# Fitting a minibinder to a MarR family regulator

The binder covers a largely helical surface of a DNA-binding MarR family transcriptional regulator. One stretch of this surface displays tryptophan, glutamine and proline, while another mixes nonpolar side chains with charged and polar ones. All structures and outcomes here come from models, and none has been checked by experiment.

Target sequence: MISRAKASEMLDLFSSVKRAKGWAETQMYAPWELGPTQVRLLEYLAEHNGVSQSQLAKATDTDKALTGRALQTLIDRGWLLRERSSEDARAYVLSLAPAGRKLVKELGKMRNQVIERLARTLDSRDVDDFRRIAGKLLAPVQ

Starting binder, 90 residues: SGKTKEEKAAEAIANAKKVLKKAKGKDAAEIILKAVSKAKKAAMLAESDEALQEVLDFLEENKDKLTTSPKSAKMYTNQEKFLKFLLGLQ

A model of the two together, with the target as the first chain:
């Protein structure tokens, strides 16, 4: 069992890595003026075509009002389509427009370059250690 | 529509230089830094370290013009750090 001070230090380091990841993502998205919520919505729709706004908010763990505003922005920018469901005329379904699919591909290319730089600074032992440590931290909450 | 990704990157960098010459007033630094951000995007899509280095050089050569407010200084620092990270610089 490690000391309270060592445990606190490790949780502080985890928080710092999370902030660095968020910072890097913000730099990747800045040219499109996209936020993390908008990117999560876009990436979910790249794999799940024709979902409702409610399903999307739940799947991305996003506040309902925030989801609505983010979706409207993405629709106005021409990246998403919103159409009435053929199965339930009271419901709307969302899908990526062709420009939205192109955008997701470009975001993937940018992410790959960040991944490539990290791959140059890490070795497989670093990844194995991180996986082992993360496994210990996640086990109580799964 | 027939341009290579390398040509698009060169074009975006040239645009940032044009914006530097034309932007005036208290918002000039932010306008230029937005153009730099677009040049960074084009350089990344081209997967060109040469283009990324050119964007970083442009940014550093014009630091004084780009750090005229707390907001523009923060934008400058974030872009400089990210470009250095992509290039493997410290």
């Amino acid at each position: 069992m490690i000391s309270r001070a060592k445990a606190s230090e490790m949780l502080d380091l985890f928080s710092s890595v999370k902030r660095a990841k968020g910072w890097a993502e913000t730099q990747m998205y800045a040219p499109w003026e996209l936020g993390p919520t908008q990117v999560r919505l876009l990436e979910y729709l790249a794999e799940h075509n024709g979902v409702s706004q409610s399903q999307l908010a739940k799947a991305t763990d996003t506040d309902k009002a925030l989801t609505g505003r983010a979706l409207q922005t993405l629709i106005d920018r021409g990246w998403l389509l919103r159409e009435r469901s053929s199965e339930d005329a009271r419901a709307y379904v969302l899908s990526l427009a062709p420009a939205g699919r192109k955008l997701v591909k470009e975001l993937g290319k940018m992410r790959n370059q960040v991944i490539e730089r990290l791959a140059r600074t890490l070795d497989s032992r670093d990844v194995d250690d991180f996986r082992r440590i993360a496994g210990k931290l996640l086990a109580p909450v799964q | 529509s027939g341009k290579t990704k390398e040509e698009k990157a060169a074009e975006a960098i040239a645009n940032a230089k044009k914006v530097l010459k034309k932007a005036k007033g208290k918002d000039a630094a932010e306008i230029i830094l937005k153009a730099v951000s677009k040049a960074k995007k084009a350089a990344m899509l081209a997967e060109s370290d040469e283009a990324l280095q050119e964007v970083l050089d442009f940014l550093e050569e014009n630091k004084d013009k780009l750090t005229t407010s707390p907001k523009s200084a923060k934008m400058y620092t974030n872009q400089e750090k990210f470009l250095k990270f992509l290039l493997g610089l410290q």

The binder engages mainly through its helices 2 and 4. Each mutant is built from the running best and compared with it.

## Helix 4 and the surface around the target's Val114

The first mutant changes Leu86 to Glu and Leu87 to Gln. Both leucines graze the target's Arg117, and Leu86 also brushes Val114. The pair is predicted to be very harmful, and the model cannot place the binder reliably. Losing nonpolar side chains here may be the cause, though neither change can be singled out.

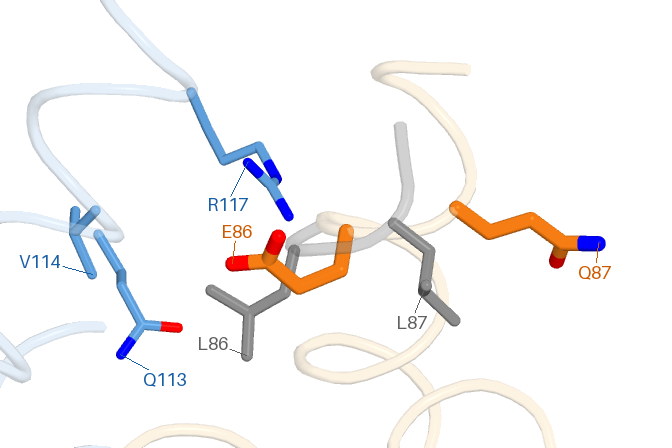
Leu86 to Glu and Leu87 to Gln on the earlier pose, with old side chains gray, new ones orange and the target's Gln113, Val114 and Arg117 blue. Only one of the repeated predictions is pictured each time, with dashes for its possible hydrogen bonds; the text counts only contacts that most of the models share.

Next come Asn78 to Ser and Phe85 to Glu. Asn78 hydrogen-bonds to the target's Trp23 and lies against Gln27, while Phe85 rests on Val114, Arg117 and Leu118. This mutant scores far below the running best, with no dependable binding position. Serine may be too short for the hydrogen bond, and glutamate would put a charge on a greasy patch.

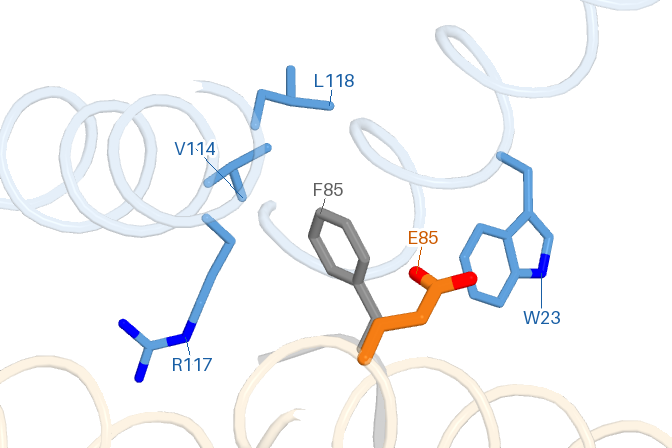
Phe85 to Glu on the earlier pose, near the target's Trp23, Val114, Arg117 and Leu118.

## Helix 2 beside the target's Pro31

Ala9 to Val is paired with Lys41 to Ala. Ala9 has no lasting target contact, whereas Lys41 lies against the target's Pro31 and Trp32. The mutant is predicted to bind more tightly and becomes the running best, so both changes carry forward. Ala41 now sits on Pro31 and Met110, and Val9 stays out of contact. A small nonpolar residue plausibly suits this spot better than a long charged one, but the two changes are not tested apart.

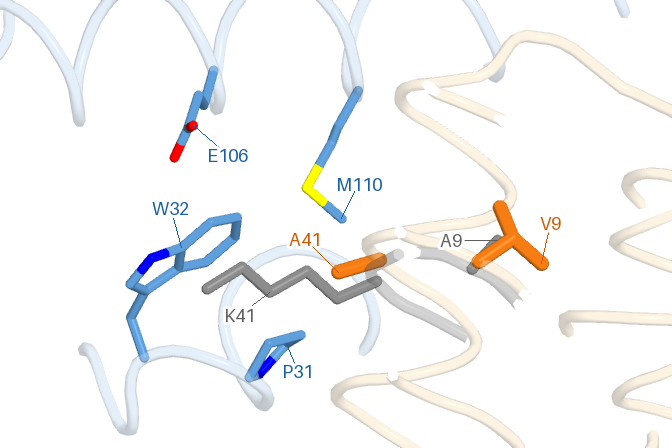
Lys41 to Ala and Ala9 to Val, with the target's Pro31, Trp32, Glu106 and Met110.

## Around the target's Arg117

One mutant combines Ser37 to Tyr, Asn78 to Val, Phe85 to His and Gly88 to Trp. Ser37 skims the target's Ala30 and Pro31, Asn78 bonds to Trp23, and Gly88 grazes Arg117. Phe85, besides its packing, now has a backbone hydrogen bond to Arg117. The set is predicted to be very harmful and leaves the pose uncertain. Added bulk, a lost hydrogen bond or a more polar ring could each contribute.

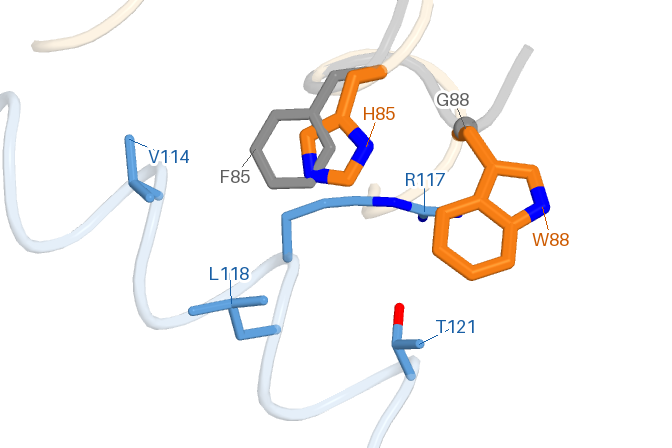
Phe85 to His and Gly88 to Trp on the earlier pose, near the target's Val114, Arg117, Leu118 and Thr121.

Another changes Asp49 to Glu and Leu86 to Ile. Asp49 has no steady partner, and Leu86 now rests on the target's Val114. The result scores far below the running best, without a trustworthy pose. Both changes are conservative, but isoleucine branches close to the backbone and may fit this helix or its contact poorly.

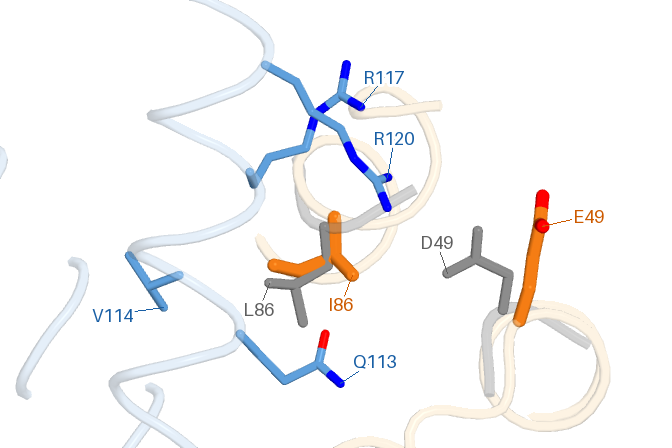
Leu86 to Ile and Asp49 to Glu on the earlier pose, near the target's Gln113, Val114, Arg117 and Arg120.

Leu86 to Lys alters that same contact with the target's Val114 on its own. The mutant is predicted to bind much more weakly, and no convincing complex forms. Together with the glutamate and isoleucine mutants, this suggests that both leucine's nonpolar character and its shape matter.

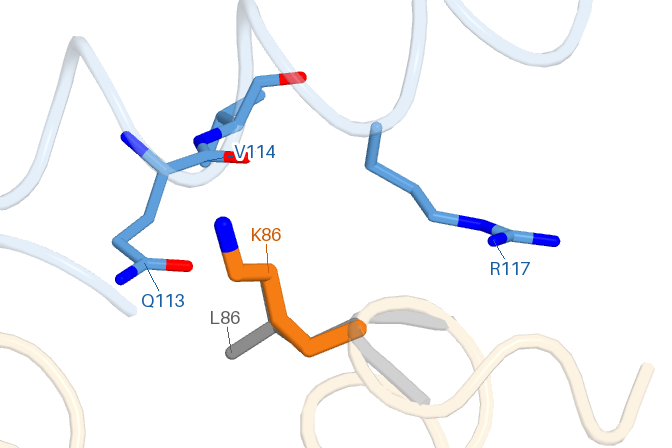
Leu86 to Lys on the earlier pose, beside the target's Gln113, Val114 and Arg117.

## The interface and its surroundings

Thr77 to Asp changes a helix 4 residue with no persistent target contact. It is predicted to be harmless, though no improvement, and is not kept. The aspartate finds no partner either, which probably explains why its charge matters little.

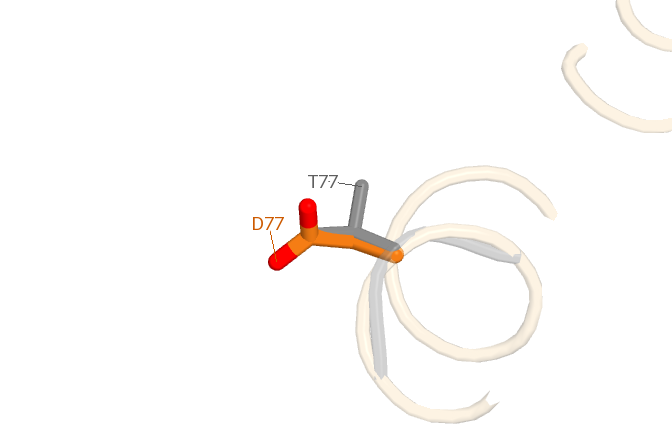
Thr77 to Asp, with no target residue near enough to draw.

In helix 1, Val19 to Ala trims another residue that makes no steady contact. The mutant scores level with the running best and is set aside. Alanine also stays clear of the target, and the fold apparently tolerates the smaller side chain.

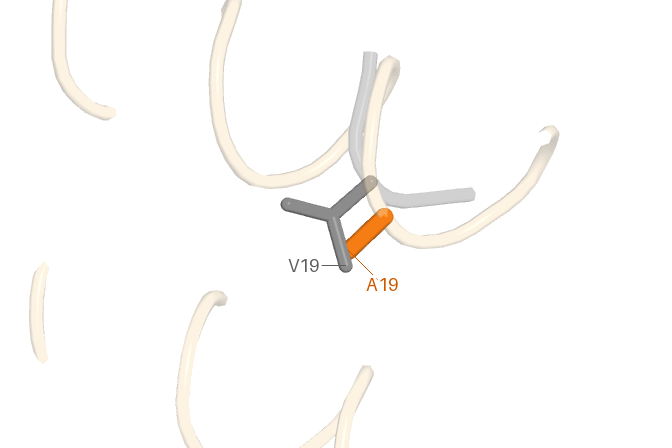
Val19 to Ala, with no target residue close by.

The binder's Ile31 to Lys adds a charge in helix 2, where isoleucine has no regular contact with the target. Predicted binding is about the same, so isoleucine stays. The lysine engages nothing, and although Phe85 loses its packing on the target's Leu118, that loss seems affordable.

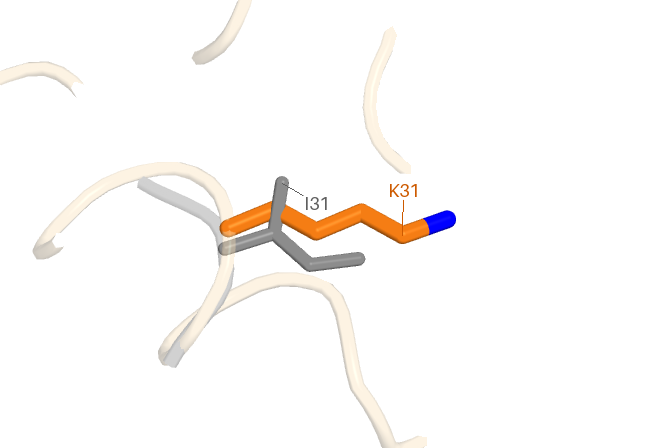
The binder's Ile31 to Lys, with no target residue in range.

## Along the target's Gln27 to Glu33

Lys34 to Phe, Ser37 to Asn, Lys40 to Glu and Asp49 to Met arrive together. Lys34 brushes the target's Glu33, Ser37 skims Ala30 and Pro31, Lys40 hydrogen-bonds to the backbone of Gln27, and Asp49 has no steady partner. The combination is predicted to be very harmful, with no reliable placement. Position 40 is one suspect, since glutamate cannot donate a hydrogen bond to a backbone carbonyl as lysine can.

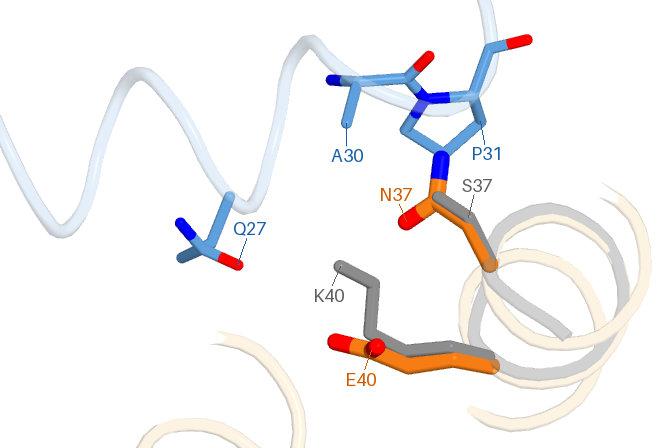
Ser37 to Asn and Lys40 to Glu on the earlier pose, near the target's Gln27, Ala30 and Pro31.

Ser37 to Ala removes the hydroxyl from the residue skimming the target's Ala30 and Pro31. This change is predicted to be harmless but brings no gain, and it is dropped. Alanine only grazes Pro31, suggesting that neither short side chain contributes much.

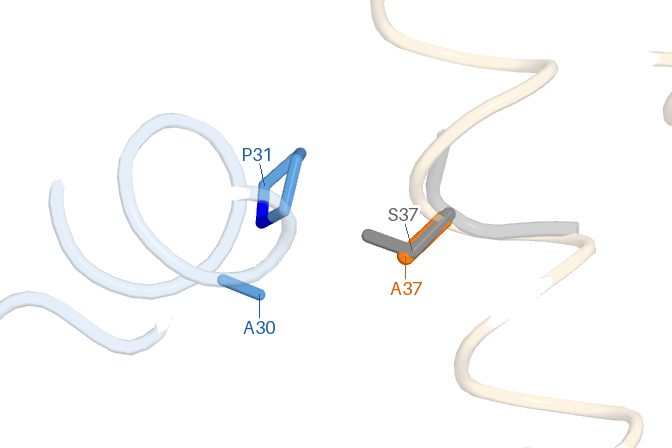
Ser37 to Ala beside the target's Ala30 and Pro31.

## Helices 1, 2 and 4

Leu20 to Asn is combined with Thr77 to Asp, and neither original residue holds a target contact. The mutant scores about even with the running best, which stands. Both replacements also remain out of contact, so the interface is probably undisturbed.

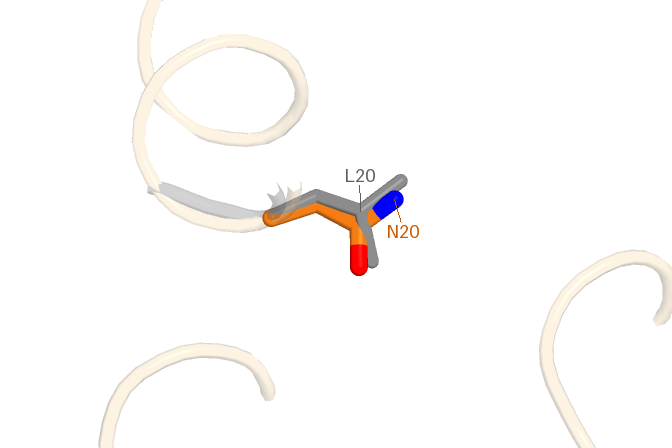
Leu20 to Asn, with no target residue near enough to show.

The next mutant changes Lys34 to Arg and Phe85 to Arg. Lys34 brushes the target's Glu33, and Phe85 covers Val114, Arg117 and Leu118. Binding is predicted to be far weaker, and the pose is unresolved. Position 85 is the likelier cause, because an arginine there would trade aromatic packing for a positive charge beside the target's Arg117.

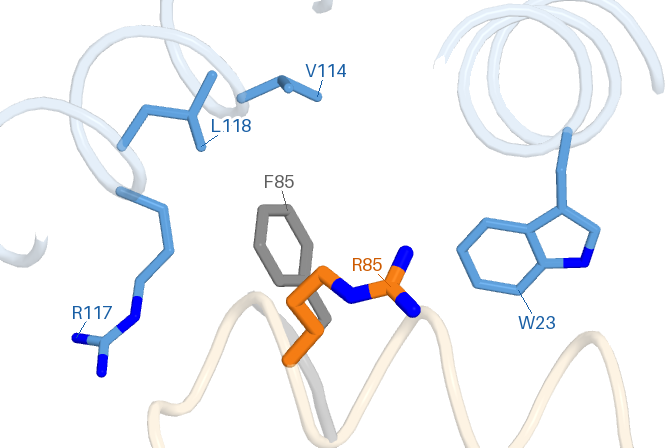
Phe85 to Arg on the earlier pose, near the target's Trp23, Val114, Arg117 and Leu118.

Ser37 to Gln, Glu47 to Asp, Asp49 to Lys and Asn78 to Phe form another set. Ser37 skims the target's Ala30 and Pro31, Glu47 leans on Gln113, Asp49 lacks a steady partner, and Asn78 bonds to Trp23. This mutant scores far below the running best and yields no credible pose. Every replacement of Asn78 has fared badly, perhaps through losing that bond, but always alongside other changes.

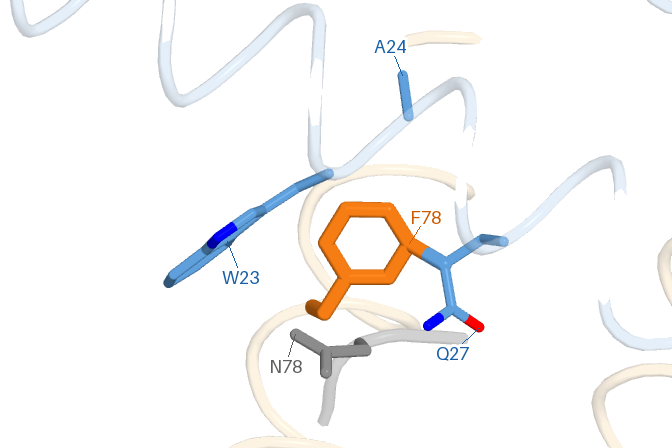
Asn78 to Phe, with the target's Trp23, Ala24 and Gln27.

## The end of helix 4

Leu87 to Ile reshapes a side chain that only grazes the target's Arg117. The change is predicted to be neutral and is not retained. Isoleucine loses even that light touch, so the contact appears dispensable.

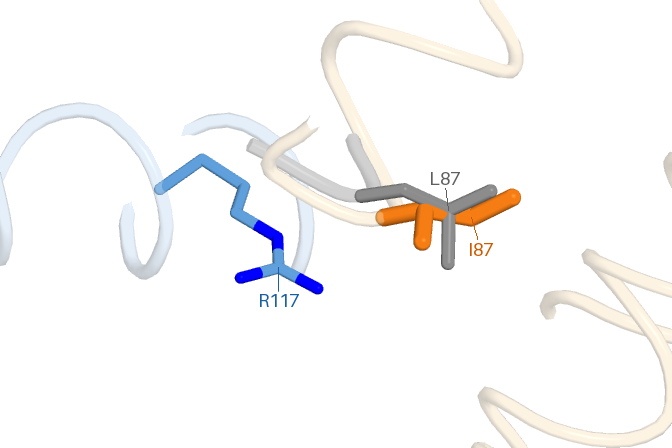
Leu87 to Ile near the target's Arg117.

Phe85 to His, now alone, swaps the ring that lies on the target's Val114, Arg117 and Leu118. It is predicted to be very harmful, leaving no well-defined binding position. Histidine is aromatic but smaller and more polar. With the glutamate and arginine mutants, this points to a need for a large nonpolar side chain.

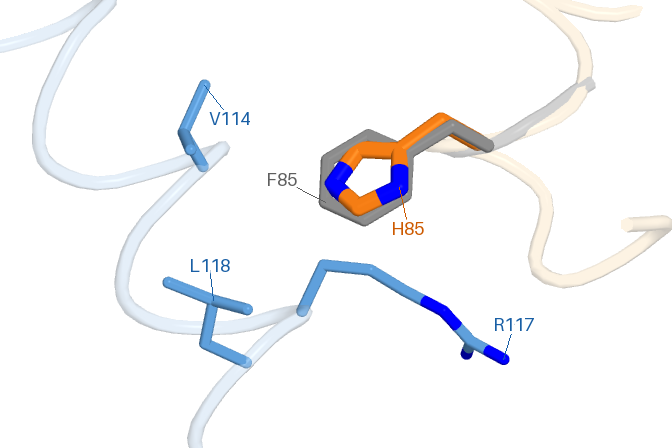
Phe85 to His on the earlier pose, against the target's Val114, Arg117 and Leu118.

## Helices 2 and 3 at the rim

Ser37 to Gln, by itself, lengthens the residue that skims the target's Ala30 and Pro31. The change is predicted to be helpful and joins the running best. Glutamine packs against both residues, probably because it reaches farther than serine or alanine. Its earlier appearance in a poorly scoring set shows how companion changes can hide a gain.

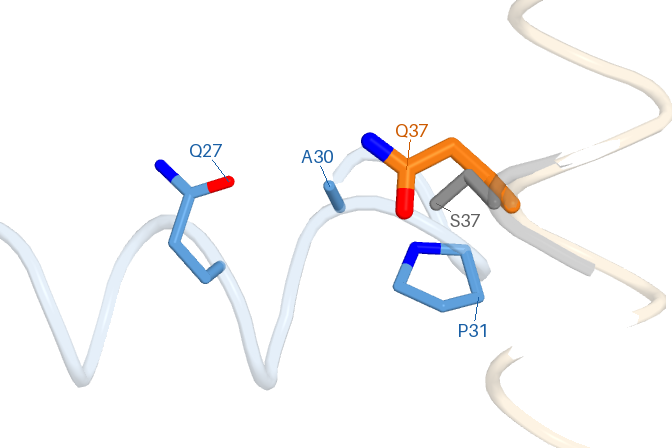
Ser37 to Gln, with the target's Gln27, Ala30 and Pro31.

Lys18 to Glu, Leu52 to Met, Gln53 to Lys and Gln79 to Val are made together. Of the old residues, only Gln79 reaches the target, brushing Gln27. The mutant scores above the running best, and all four changes are kept. Met52 lightly touches the target's Gln113 and Arg117, Val79 still brushes Gln27, and Glu18 and Lys53 make no steady contact. The binder's Asp49 gains a salt bridge to Arg117, and the backbone hydrogen bond to that arginine passes from Phe85 to Leu86. A better arrangement around Arg117 may explain the gain, but no single change can take the credit.

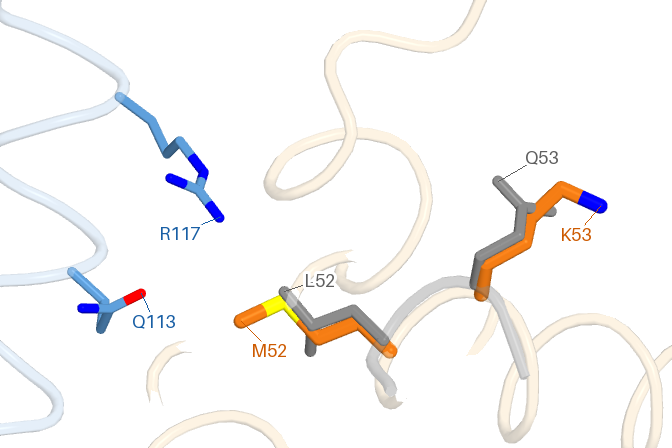
Leu52 to Met and Gln53 to Lys near the target's Gln113 and Arg117.

## The whole interface

This mutant is the overall best. It scores far above the starting binder, and its modelled interface is confident. It carries Ala9 to Val, Lys18 to Glu, Ser37 to Gln, Lys41 to Ala, Leu52 to Met, Gln53 to Lys and Gln79 to Val.

Final binder: SGKTKEEKVAEAIANAKEVLKKAKGKDAAEIILKAVQKAKAAAMLAESDEAMKEVLDFLEENKDKLTTSPKSAKMYTNVEKFLKFLLGLQ

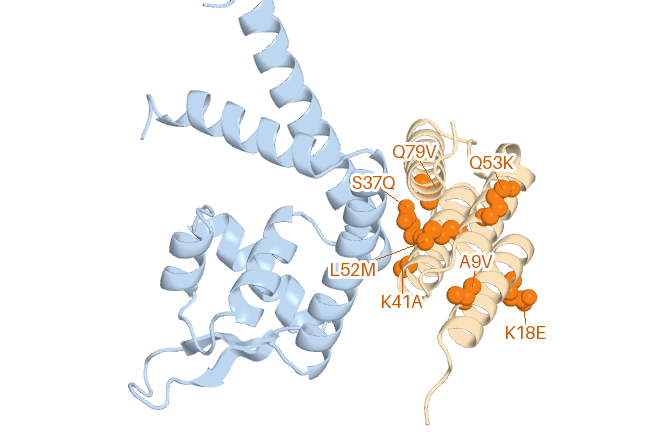
The final complex, with the target pale blue, the binder pale orange and side chains that differ from the start as orange spheres.

The predictions favor a nonpolar center on helix 4, with Phe85 over the target's Val114 and Leu118, and leucine at 86. The binder's Phe82, never varied, also packs on the target's Trp23, Gln27 and Val114. On helix 2, they favor glutamine at 37 against the target's Ala30 and Pro31, and probably a small residue at 41, which joins Met44 and Leu45 on the target's Met110.

Polar contacts ring this center: the binder's Asn78 bonds to the target's Trp23, Lys40 and Lys38 bond to the target's backbone, and Lys34 and Asp49 pair with its Glu33 and Arg117. These look worth keeping, although none is tested alone. Above all, the predictions argue against polar or charged side chains at binder positions 85 and 86.